# Mutating a minibinder against a bacterial DUF6036 domain-containing protein

The target is a bacterial DUF6036 domain-containing protein.

Target sequence: MLTSPDFRDLLKIFKKHSIRYLVVGGYAVMKYSEPRFTKDLDVLIATDQENANGVYSALKEFGAPLENLTAEDFAHKGYFYQMGRPPLRVDIMMSIPGVDFDEVWQNREVVILDDLQIFFISRADLIRAKEASGRPQDKIDAENLKKAGQLD

Starting binder sequence: EVEITEDMTEEEIEKILEKLFEKYKKAYPNTDIAVQNLLDVVSNLLPGYTYVLIIKKGKLRFRLFR

Predicted starting complex, target first:
Amino acid sequence: MLTSPDFRDLLKIFKKHSIRYLVVGGYAVMKYSEPRFTKDLDVLIATDQENANGVYSALKEFGAPLENLTAEDFAHKGYFYQMGRPPLRVDIMMSIPGVDFDEVWQNREVVILDDLQIFFISRADLIRAKEASGRPQDKIDAENLKKAGQLD
Amino acid sequence: EVEITEDMTEEEIEKILEKLFEKYKKAYPNTDIAVQNLLDVVSNLLPGYTYVLIIKKGKLRFRLFR
Repeated sequence: MLTSPDFRDLLKIFKKHSIRYLVVGGYAVMKYSEPRFTKDLDVLIATDQENANGVYSALKEFGAPLENLTAEDFAHKGYFYQMGRPPLRVDIMMSIPGVDFDEVWQNREVVILDDLQIFFISRADLIRAKEASGRPQDKIDAENLKKAGQLD
Repeated sequence: EVEITEDMTEEEIEKILEKLFEKYKKAYPNTDIAVQNLLDVVSNLLPGYTYVLIIKKGKLRFRLFR
């Protein structure tokens, strides 16, 4: 559950800039399976130039540190941006293993929280990404996600 | 094994993170997985810090704000 006001403020700004993004990582796992502690908001973005420009402008409006960065830095798959500004930590990912943004965007889940539409990676695509990762925790997450989906 | 202390400069921290990234690139099957492991570790190494970490063109860039 995305209860932090700072995370919601960022996602409201993303909506203002019409950004195509998907919540992934711990908050996405928590949506589809059991609660767990997570400190970071993990976001996968589309990397077309228009979306990259929007992401840069949104981060600037939010007050995120952007020294020596340009909008172009958000247009390249395989680039990553992480910021810490306590208590906030945000990962902006231009790619993750095993999935392509345009494919997973089509399958996105929408959650409405206080009139804000929040876009999440689907359960099936989250499982695919976790299995492609090969990390022990990601394998555990994939198993839990599958098990929870079978009980639906 | 890796510790970040309050007296370290931005450049010292960046060197430590660069070494971790190179270690992870050798340990994991591809760079995206290495980065995901690095991002998790950096979050735990820098509690209470204001910072930016950028991975681009297979290279790490780090900025510390005090």

All structures and binding outcomes described here were computed, not measured.

## Step 1: arginine 63 to tryptophan

Arg63, on the binder's second strand, only grazed the target's Asn68. The tryptophan form was predicted to grip the target about as tightly as the starting design, which remained the incumbent. The indole lay against the target's Asn68 and Leu69, but this added contact brought no evident benefit.

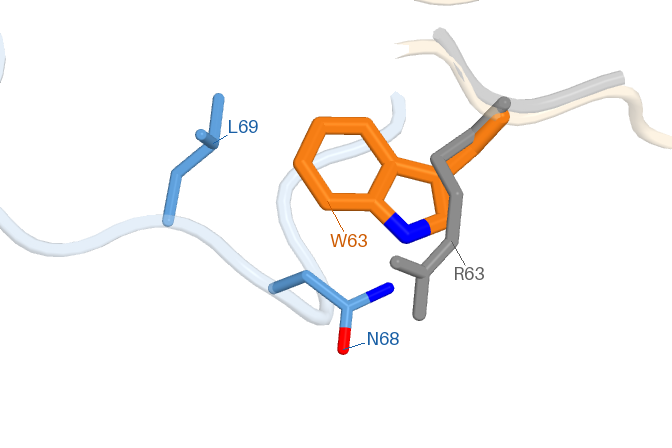
Arginine 63 to tryptophan near Asn68 and Leu69, with the old side chain gray, the new one orange and target residues blue. Here and below, any dashes link polar atoms that lie close in one sampled model; the description keeps to bonds found in a majority of the models.

## Step 2: serine 43 to tyrosine

Ser43, on the binder's second helix, hydrogen-bonded to the target's Asp40, Gln82 and Arg89. The predicted outcome of tyrosine here was a large loss, and it was rejected. The variant could not be placed reliably on the target. A serine with such close polar partners probably occupies a space too small for a ring.

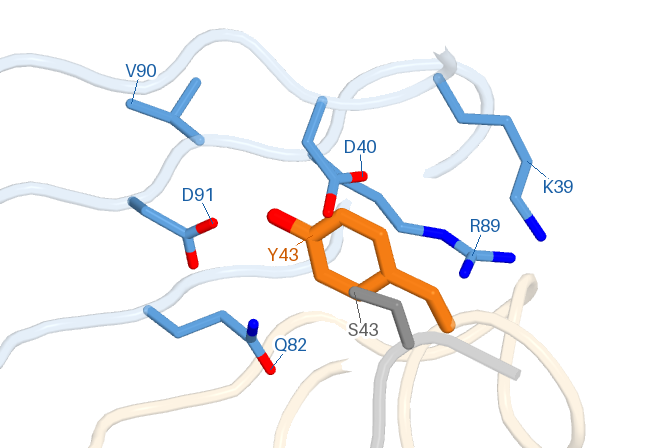
Serine 43 to tyrosine, laid onto the earlier pose, with the target's Asp40, Gln82 and Arg89.

## Step 3: aspartate 32 to phenylalanine and glutamine 36 to glutamate

On the same helix, Asp32 brushed the target's Gly78, Phe80, Ser95 and Pro97, while Gln36 rested on Pro97. The binding prediction for the pair came back greatly weakened, and both were dropped. No trustworthy complex emerged. The ring may have crowded the interface, or the new charge may have suited the nonpolar proline poorly.

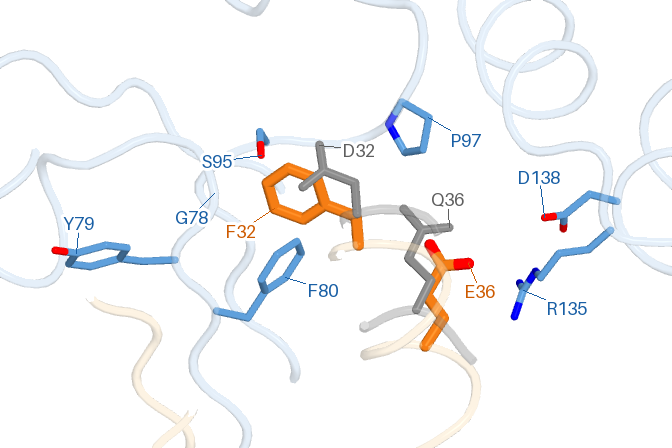
Aspartate 32 to phenylalanine and glutamine 36 to glutamate, laid onto the earlier pose, with the target's Phe80, Pro97 and Arg135.

## Step 4: asparagine 37 to serine

The binder's Asn37, also helical, leaned against the target's Arg135. With serine adopted, the target was expected to be held more weakly, so asparagine stayed. Ser37 hardly reached the arginine, and the binder's Ser43 lost a backbone hydrogen bond with the target's Arg89. Serine was probably too short for this position.

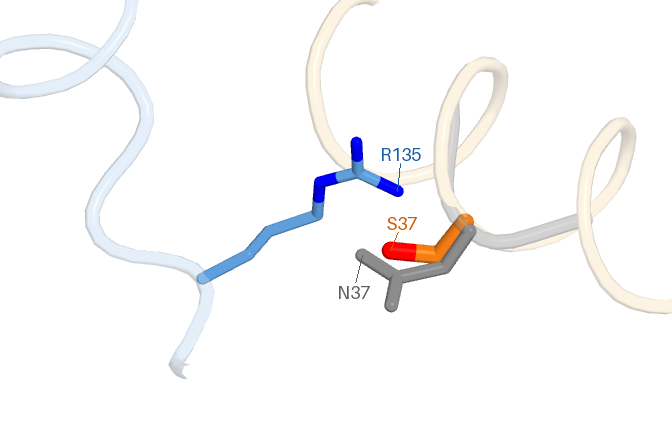
Asparagine 37 to serine beside the target's Arg135.

## Step 5: leucine 53 to serine

Leu53, on the binder's first strand, paired backbone to backbone with the target's Gln82. The serine substitution reduced predicted affinity and was discarded. The backbone bond survived, so the contacts did not explain the loss. The leucine side chain may instead support the binder's own fold.

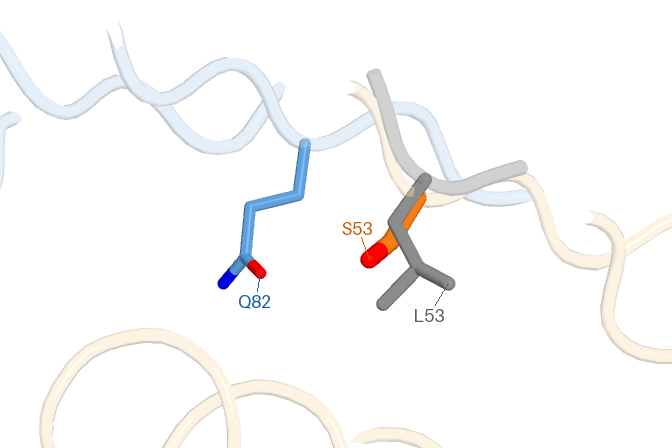
Leucine 53 to serine opposite the target's Gln82.

## Step 6: leucine 53 to phenylalanine

The same leucine, with its backbone bond to the target's Gln82, was next exchanged for an aromatic residue. This form was predicted to grip far less tightly, and leucine was retained. The binder no longer docked convincingly. Taken with the serine result, this suggested that the position needs leucine's size and shape as well as its hydrophobicity.

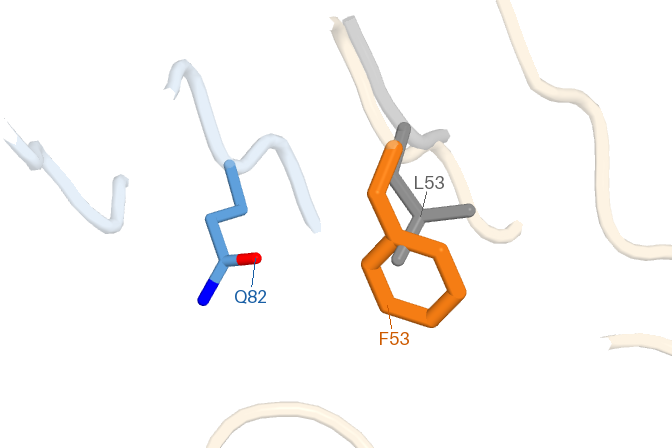
Leucine 53 to phenylalanine with the target's Gln82.

## Step 7: leucine 46 to histidine and lysine 57 to tryptophan

Leu46, late in the second helix, skimmed the target's Arg89, and Lys57, in the loop after the first strand, lay against the target's Tyr79. The computed outcome for engagement was a loss, and neither mutation was kept. His46 stayed marginal, while Trp57 held the Tyr79 contact and added a hydrogen bond. The binder's Leu39, however, lost its backbone bond to the target's Gln82, so a peripheral gain may have cost a more central interaction.

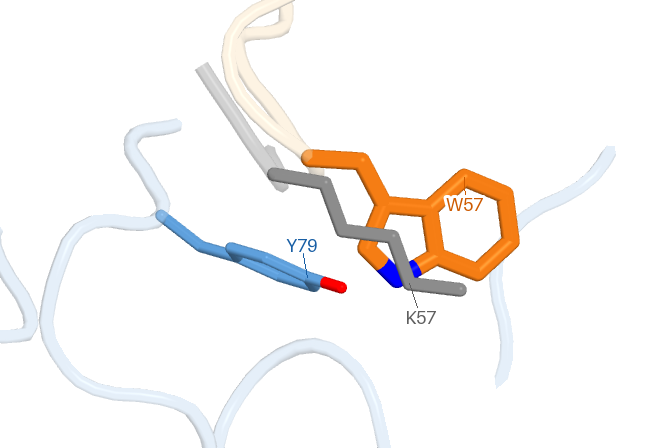
Lysine 57 to tryptophan beside the target's Tyr79.

## Step 8: aspartate 32 to glutamine and leucine 46 to serine

Both binder residues touched the target only lightly, Asp32 around Phe80 and Pro97, and Leu46 at Arg89. Predicted binding was sharply weakened, and the incumbent stood. The variant had no reliable placement to inspect. Each position had now figured in two unfavorable pairs, hinting that light contact does not make a residue dispensable, though neither was tested alone.

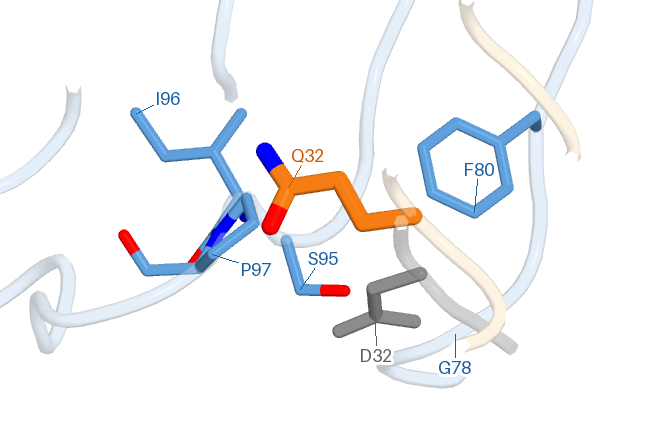
Aspartate 32 to glutamine, laid onto the earlier pose, with the target's Phe80, Ser95 and Pro97.

## Step 9: isoleucine 33 to valine

Ile33, early in the second helix, sat against the target's Ser133. With valine, the target was expected to be held far more tightly, and this variant became the incumbent. Val33 kept Ser133 and also met the target's Pro97 and Arg135. Nearby, the binder's Tyr28 reached Arg135, and its Asp32 settled against Phe80 and Pro97. Removing a single methylene apparently let this end of the helix seat more closely.

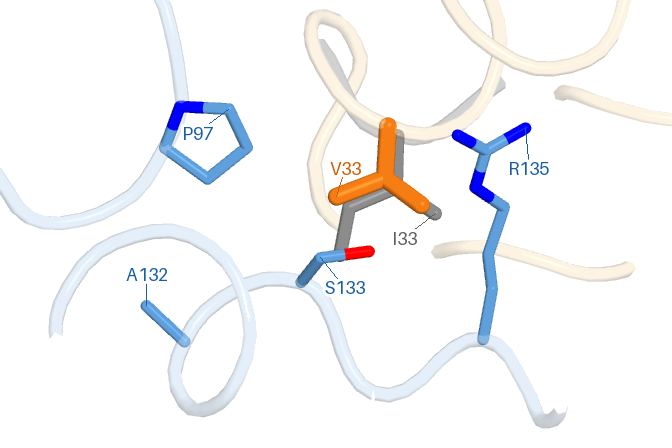
Isoleucine 33 to valine among the target's Pro97, Ser133 and Arg135.

## Step 10: glutamine 36 to methionine and proline 47 to glutamate

The binder's Gln36 rested on the target's Pro97, and Pro47, in the loop after the helix, made a backbone hydrogen bond with the target's Arg89. The double substitution enhanced predicted affinity and joined Val33 in the new incumbent.

Met36 lay against both Pro97 and Arg135, with a backbone hydrogen bond to the latter. Glu47 formed a salt bridge with the target's Lys39 and leaned on Arg89. A flexible nonpolar chain plausibly suits proline and the aliphatic stem of arginine, and an acid suits a basic patch, but the credit could not be divided.

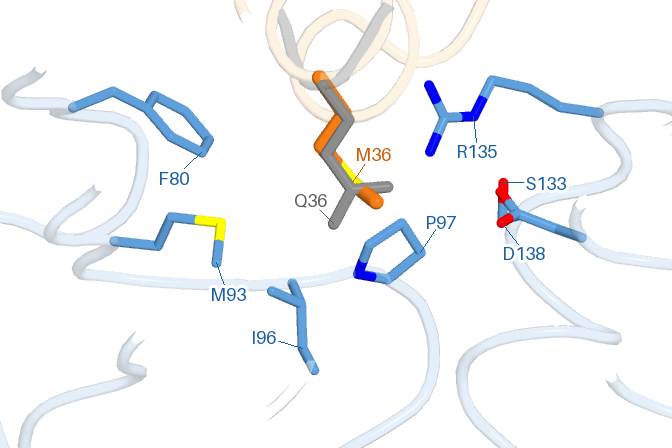
Glutamine 36 to methionine with the target's Phe80, Pro97 and Arg135.

## Step 11: isoleucine 54 to valine and isoleucine 55 to valine

On the first strand, Ile54 touched the target's Leu69, while Ile55 lay on the target's Phe80 and paired with its backbone. The double valine form was predicted to grip about as tightly as the incumbent and was not adopted. Val54 still reached Leu69, and Val55 kept the backbone bond but lost the side-chain contact. Valine also favors strands, and preserving the pairing may have been enough.

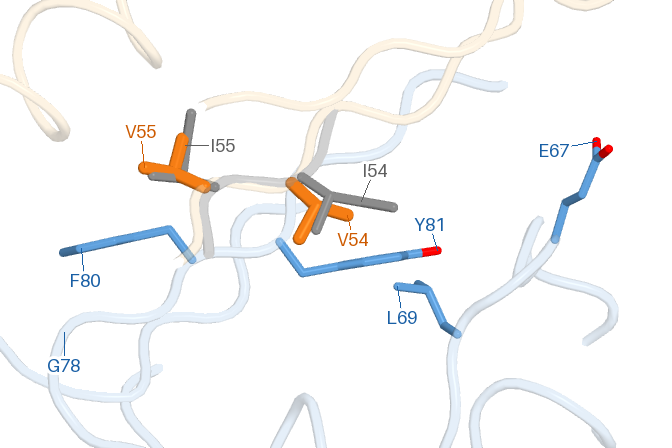
Isoleucines 54 and 55 to valine near the target's Leu69, Phe80 and Tyr81.

## Step 12: glycine 48 to aspartate and phenylalanine 65 to tyrosine

The binder's loop residue Gly48 lay just within reach of the target's Pro86 and Arg89, and Phe65, near the C-terminus, rested on the target's Pro65. The predicted outcome was essentially no change, so the incumbent stayed. Asp48 only grazed Pro86 and made no salt bridge with Arg89. Tyr65 preserved the ring contact, so the interface seemed to gain little from either.

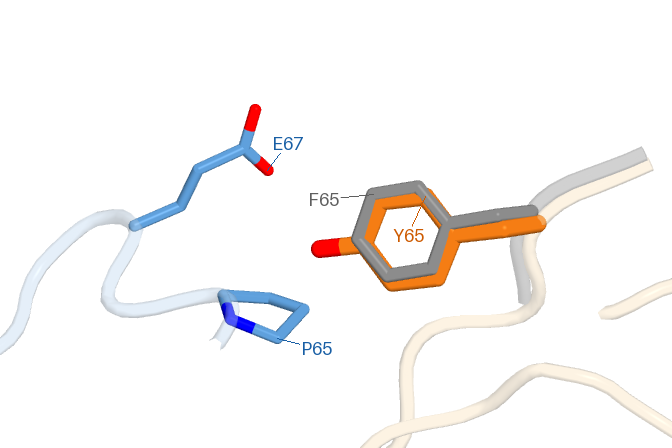
Phenylalanine 65 to tyrosine near the target's Pro65 and Glu67.

## Step 13: leucine 39 to glutamate and tyrosine 49 to lysine

The binder's helical Leu39 nestled against the target's Phe80, Gln82 and Asp91, with a backbone bond to Gln82. Tyr49, in the loop, skimmed the target's Gly84, Arg85 and Pro86. The prediction was for weakened binding, and the pair was rejected.

Lys49 remained peripheral. Glu39 still touched Phe80, but lost the Gln82 bond and brought its carboxylate close to the target's Asp40, Asp42 and Asp91. Repulsion from this acidic cluster was the likeliest cause, although the lysine could not be excluded.

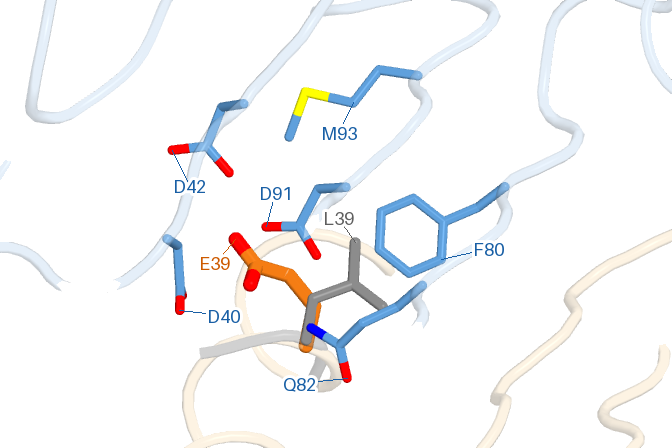
Leucine 39 to glutamate with the target's Asp40, Asp42, Phe80 and Asp91.

## Step 14: tyrosine 51 to phenylalanine

Tyr51, on the first strand, lay across the target's Gln82 and Gly84, hydrogen-bonding to the former and pairing with the backbone of the latter. With phenylalanine, the target was expected to be held more weakly, so tyrosine stayed. Phe51 kept the packing and pairing, and even touched the target's Met83, but the hydrogen bond to Gln82 was gone. That pointed to the hydroxyl as a real contributor.

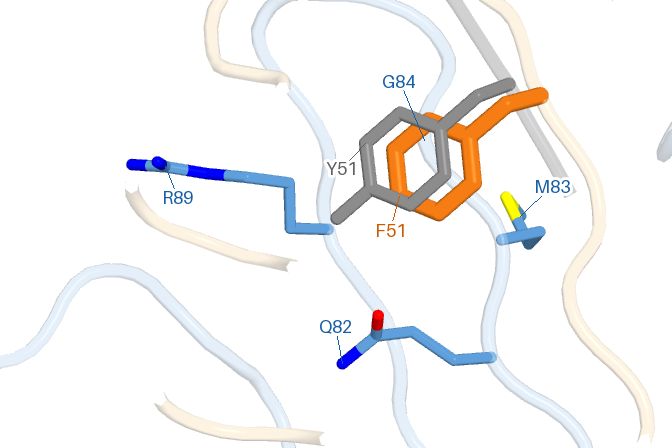
Tyrosine 51 to phenylalanine with the target's Gln82, Met83 and Gly84.

## Step 15: asparagine 44 to leucine and tyrosine 51 to glutamate

The binder's helical Asn44 by now only brushed the target's Lys39, while Tyr51 was anchored at Gln82 and Gly84. The double substitution greatly reduced predicted affinity and was discarded. No dependable complex was obtained. Given the cost of removing just the hydroxyl, losing the whole tyrosine ring was the natural suspect, though Leu44 may have contributed.

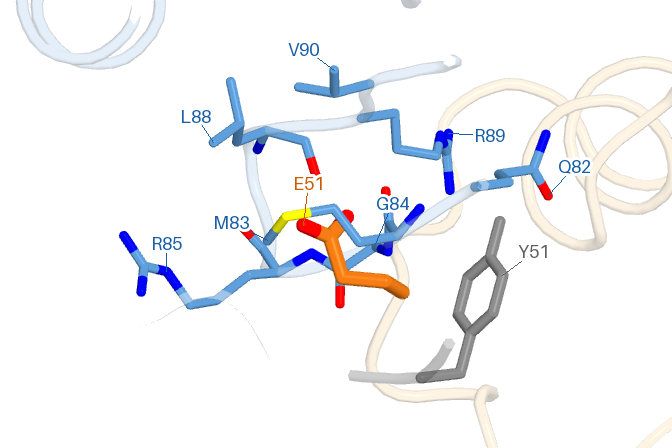
Tyrosine 51 to glutamate, laid onto the earlier pose, with the target's Gln82, Gly84 and Arg89.

## Step 16: leucine 53 to glutamine

The binder's Leu53 still met the target through its backbone bond with Gln82. The glutamine form was predicted to grip far less tightly and was rejected. Gln53 kept that bond and even added another to Gln82, so the contacts again offered no explanation. With smaller, aromatic and amide replacements all faring worse, a snug nonpolar fit within the binder seemed the best interpretation.

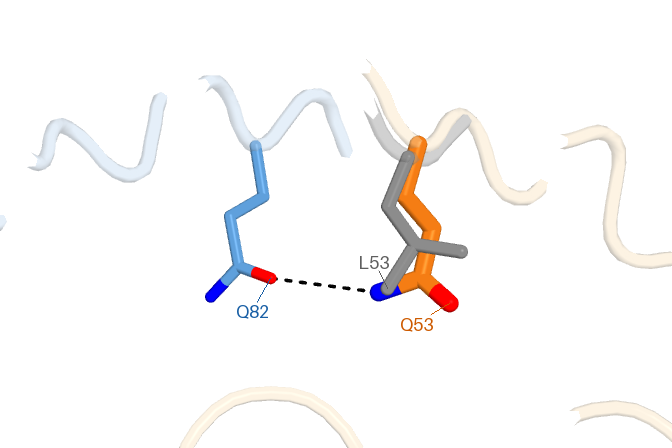
Leucine 53 to glutamine opposite the target's Gln82.

## Step 17: valine 52 to tyrosine and lysine 56 to phenylalanine

On the first strand, Val52 touched the target's Pro65 and Tyr81, while Lys56 lay along the target's Tyr79 and formed a salt bridge with its Asp73. The computed outcome was no appreciable change, and the incumbent remained.

Tyr52 extended its reach to the target's Leu66, Glu67 and Leu69, hydrogen-bonding to the Glu67 backbone. Phe56 kept Tyr79 but gave up the salt bridge. Meanwhile, the binder's Tyr28 and Asn37 slipped off Arg135, and its Val33 off Pro97. Gains and losses may have cancelled.

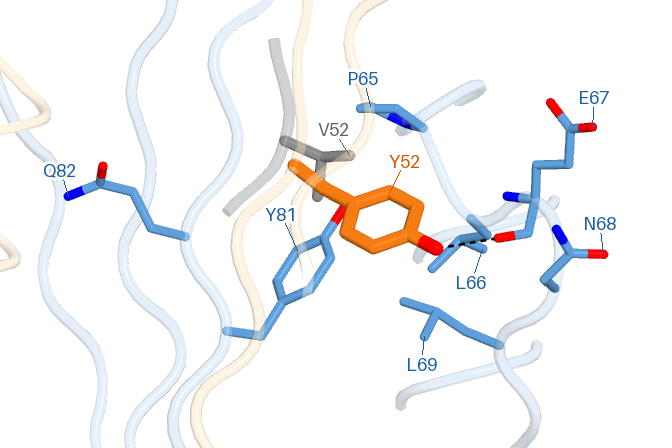
Valine 52 to tyrosine with the target's Pro65, Glu67, Leu69 and Tyr81.

## Step 18: lysine 57 to aspartate

The binder's Lys57 lay against the target's Tyr79. Predicted binding was effectively unchanged with aspartate, which was not carried forward. Asp57 held the contact and added a hydrogen bond to Tyr79. Tolerance of a charge reversal suggested an exposed position, where such a bond competes with water and earns little.

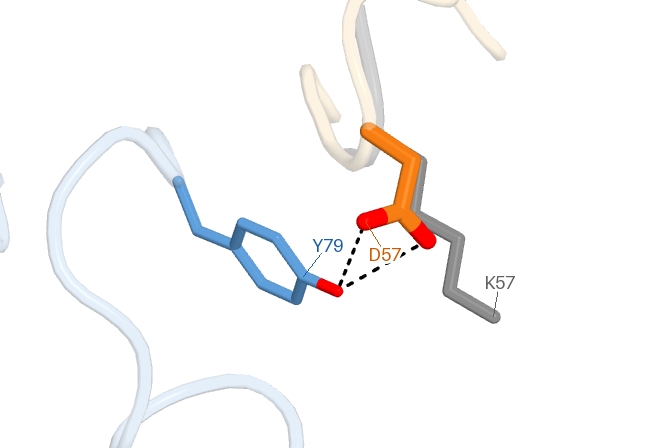
Lysine 57 to aspartate beside the target's Tyr79.

## Step 19: phenylalanine 65 to tyrosine

The binder's Phe65, resting on the target's Pro65, was this time mutated alone. With tyrosine, the target was expected to be held about equally tightly, and the incumbent stood. The ring still lay on the proline, and the hydroxyl found no partner on the target, consistent with step 12.

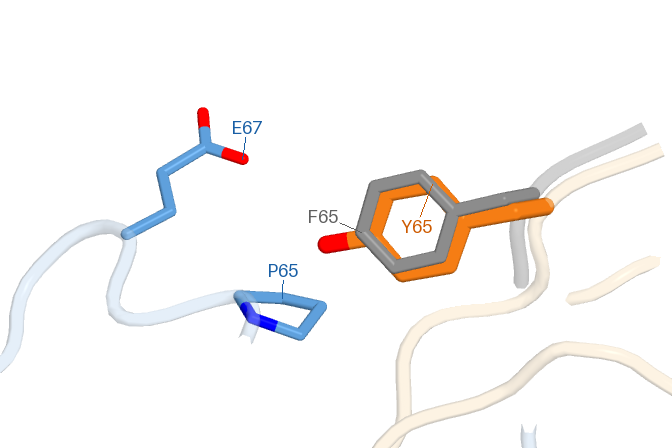
Phenylalanine 65 to tyrosine with the target's Pro65 and Glu67.

## The resulting design

The best design was the incumbent from step 10, carrying isoleucine 33 to valine, glutamine 36 to methionine and proline 47 to glutamate. It was predicted to bind far better than the starting design, with a confidently modelled interface.

Final binder sequence: EVEITEDMTEEEIEKILEKLFEKYKKAYPNTDVAVMNLLDVVSNLLEGYTYVLIIKKGKLRFRLFR

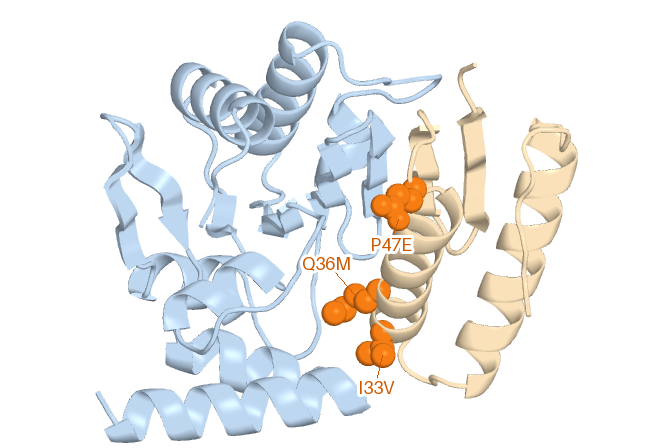
The whole final complex, with the target pale blue, the binder pale orange and the side chains that differ from the start as orange spheres.

## What this target wants from a binder

The predictions favored a strand and a helix working together. On the strand, binder residues 51, 53 and 55 paired with the backbones of the target's Gly84, Gln82 and Phe80. Position 51 preferred tyrosine with its hydroxyl, and position 53 preferred leucine to every alternative tried.

On the helix, the predictions favored a close fit around the target's Pro97, Ser133 and Arg135, with compact valine at 33 and asparagine rather than serine at 37. The binder's Asp40 supplied a salt bridge to Arg135. Leucine suited position 39, beside the target's Phe80, and a small polar serine suited 43. Methionine at 36 and glutamate at 47, the latter facing the target's Lys39 and Arg89, were favored as a pair.

The predictions argued against bulk at 43, polar or aromatic residues at 53 and, less certainly, an acid at 39 near the target's aspartates or replacement of the binder's Asp32 and Leu46. Extra contacts at peripheral positions such as 57 and 63 brought no predicted gain.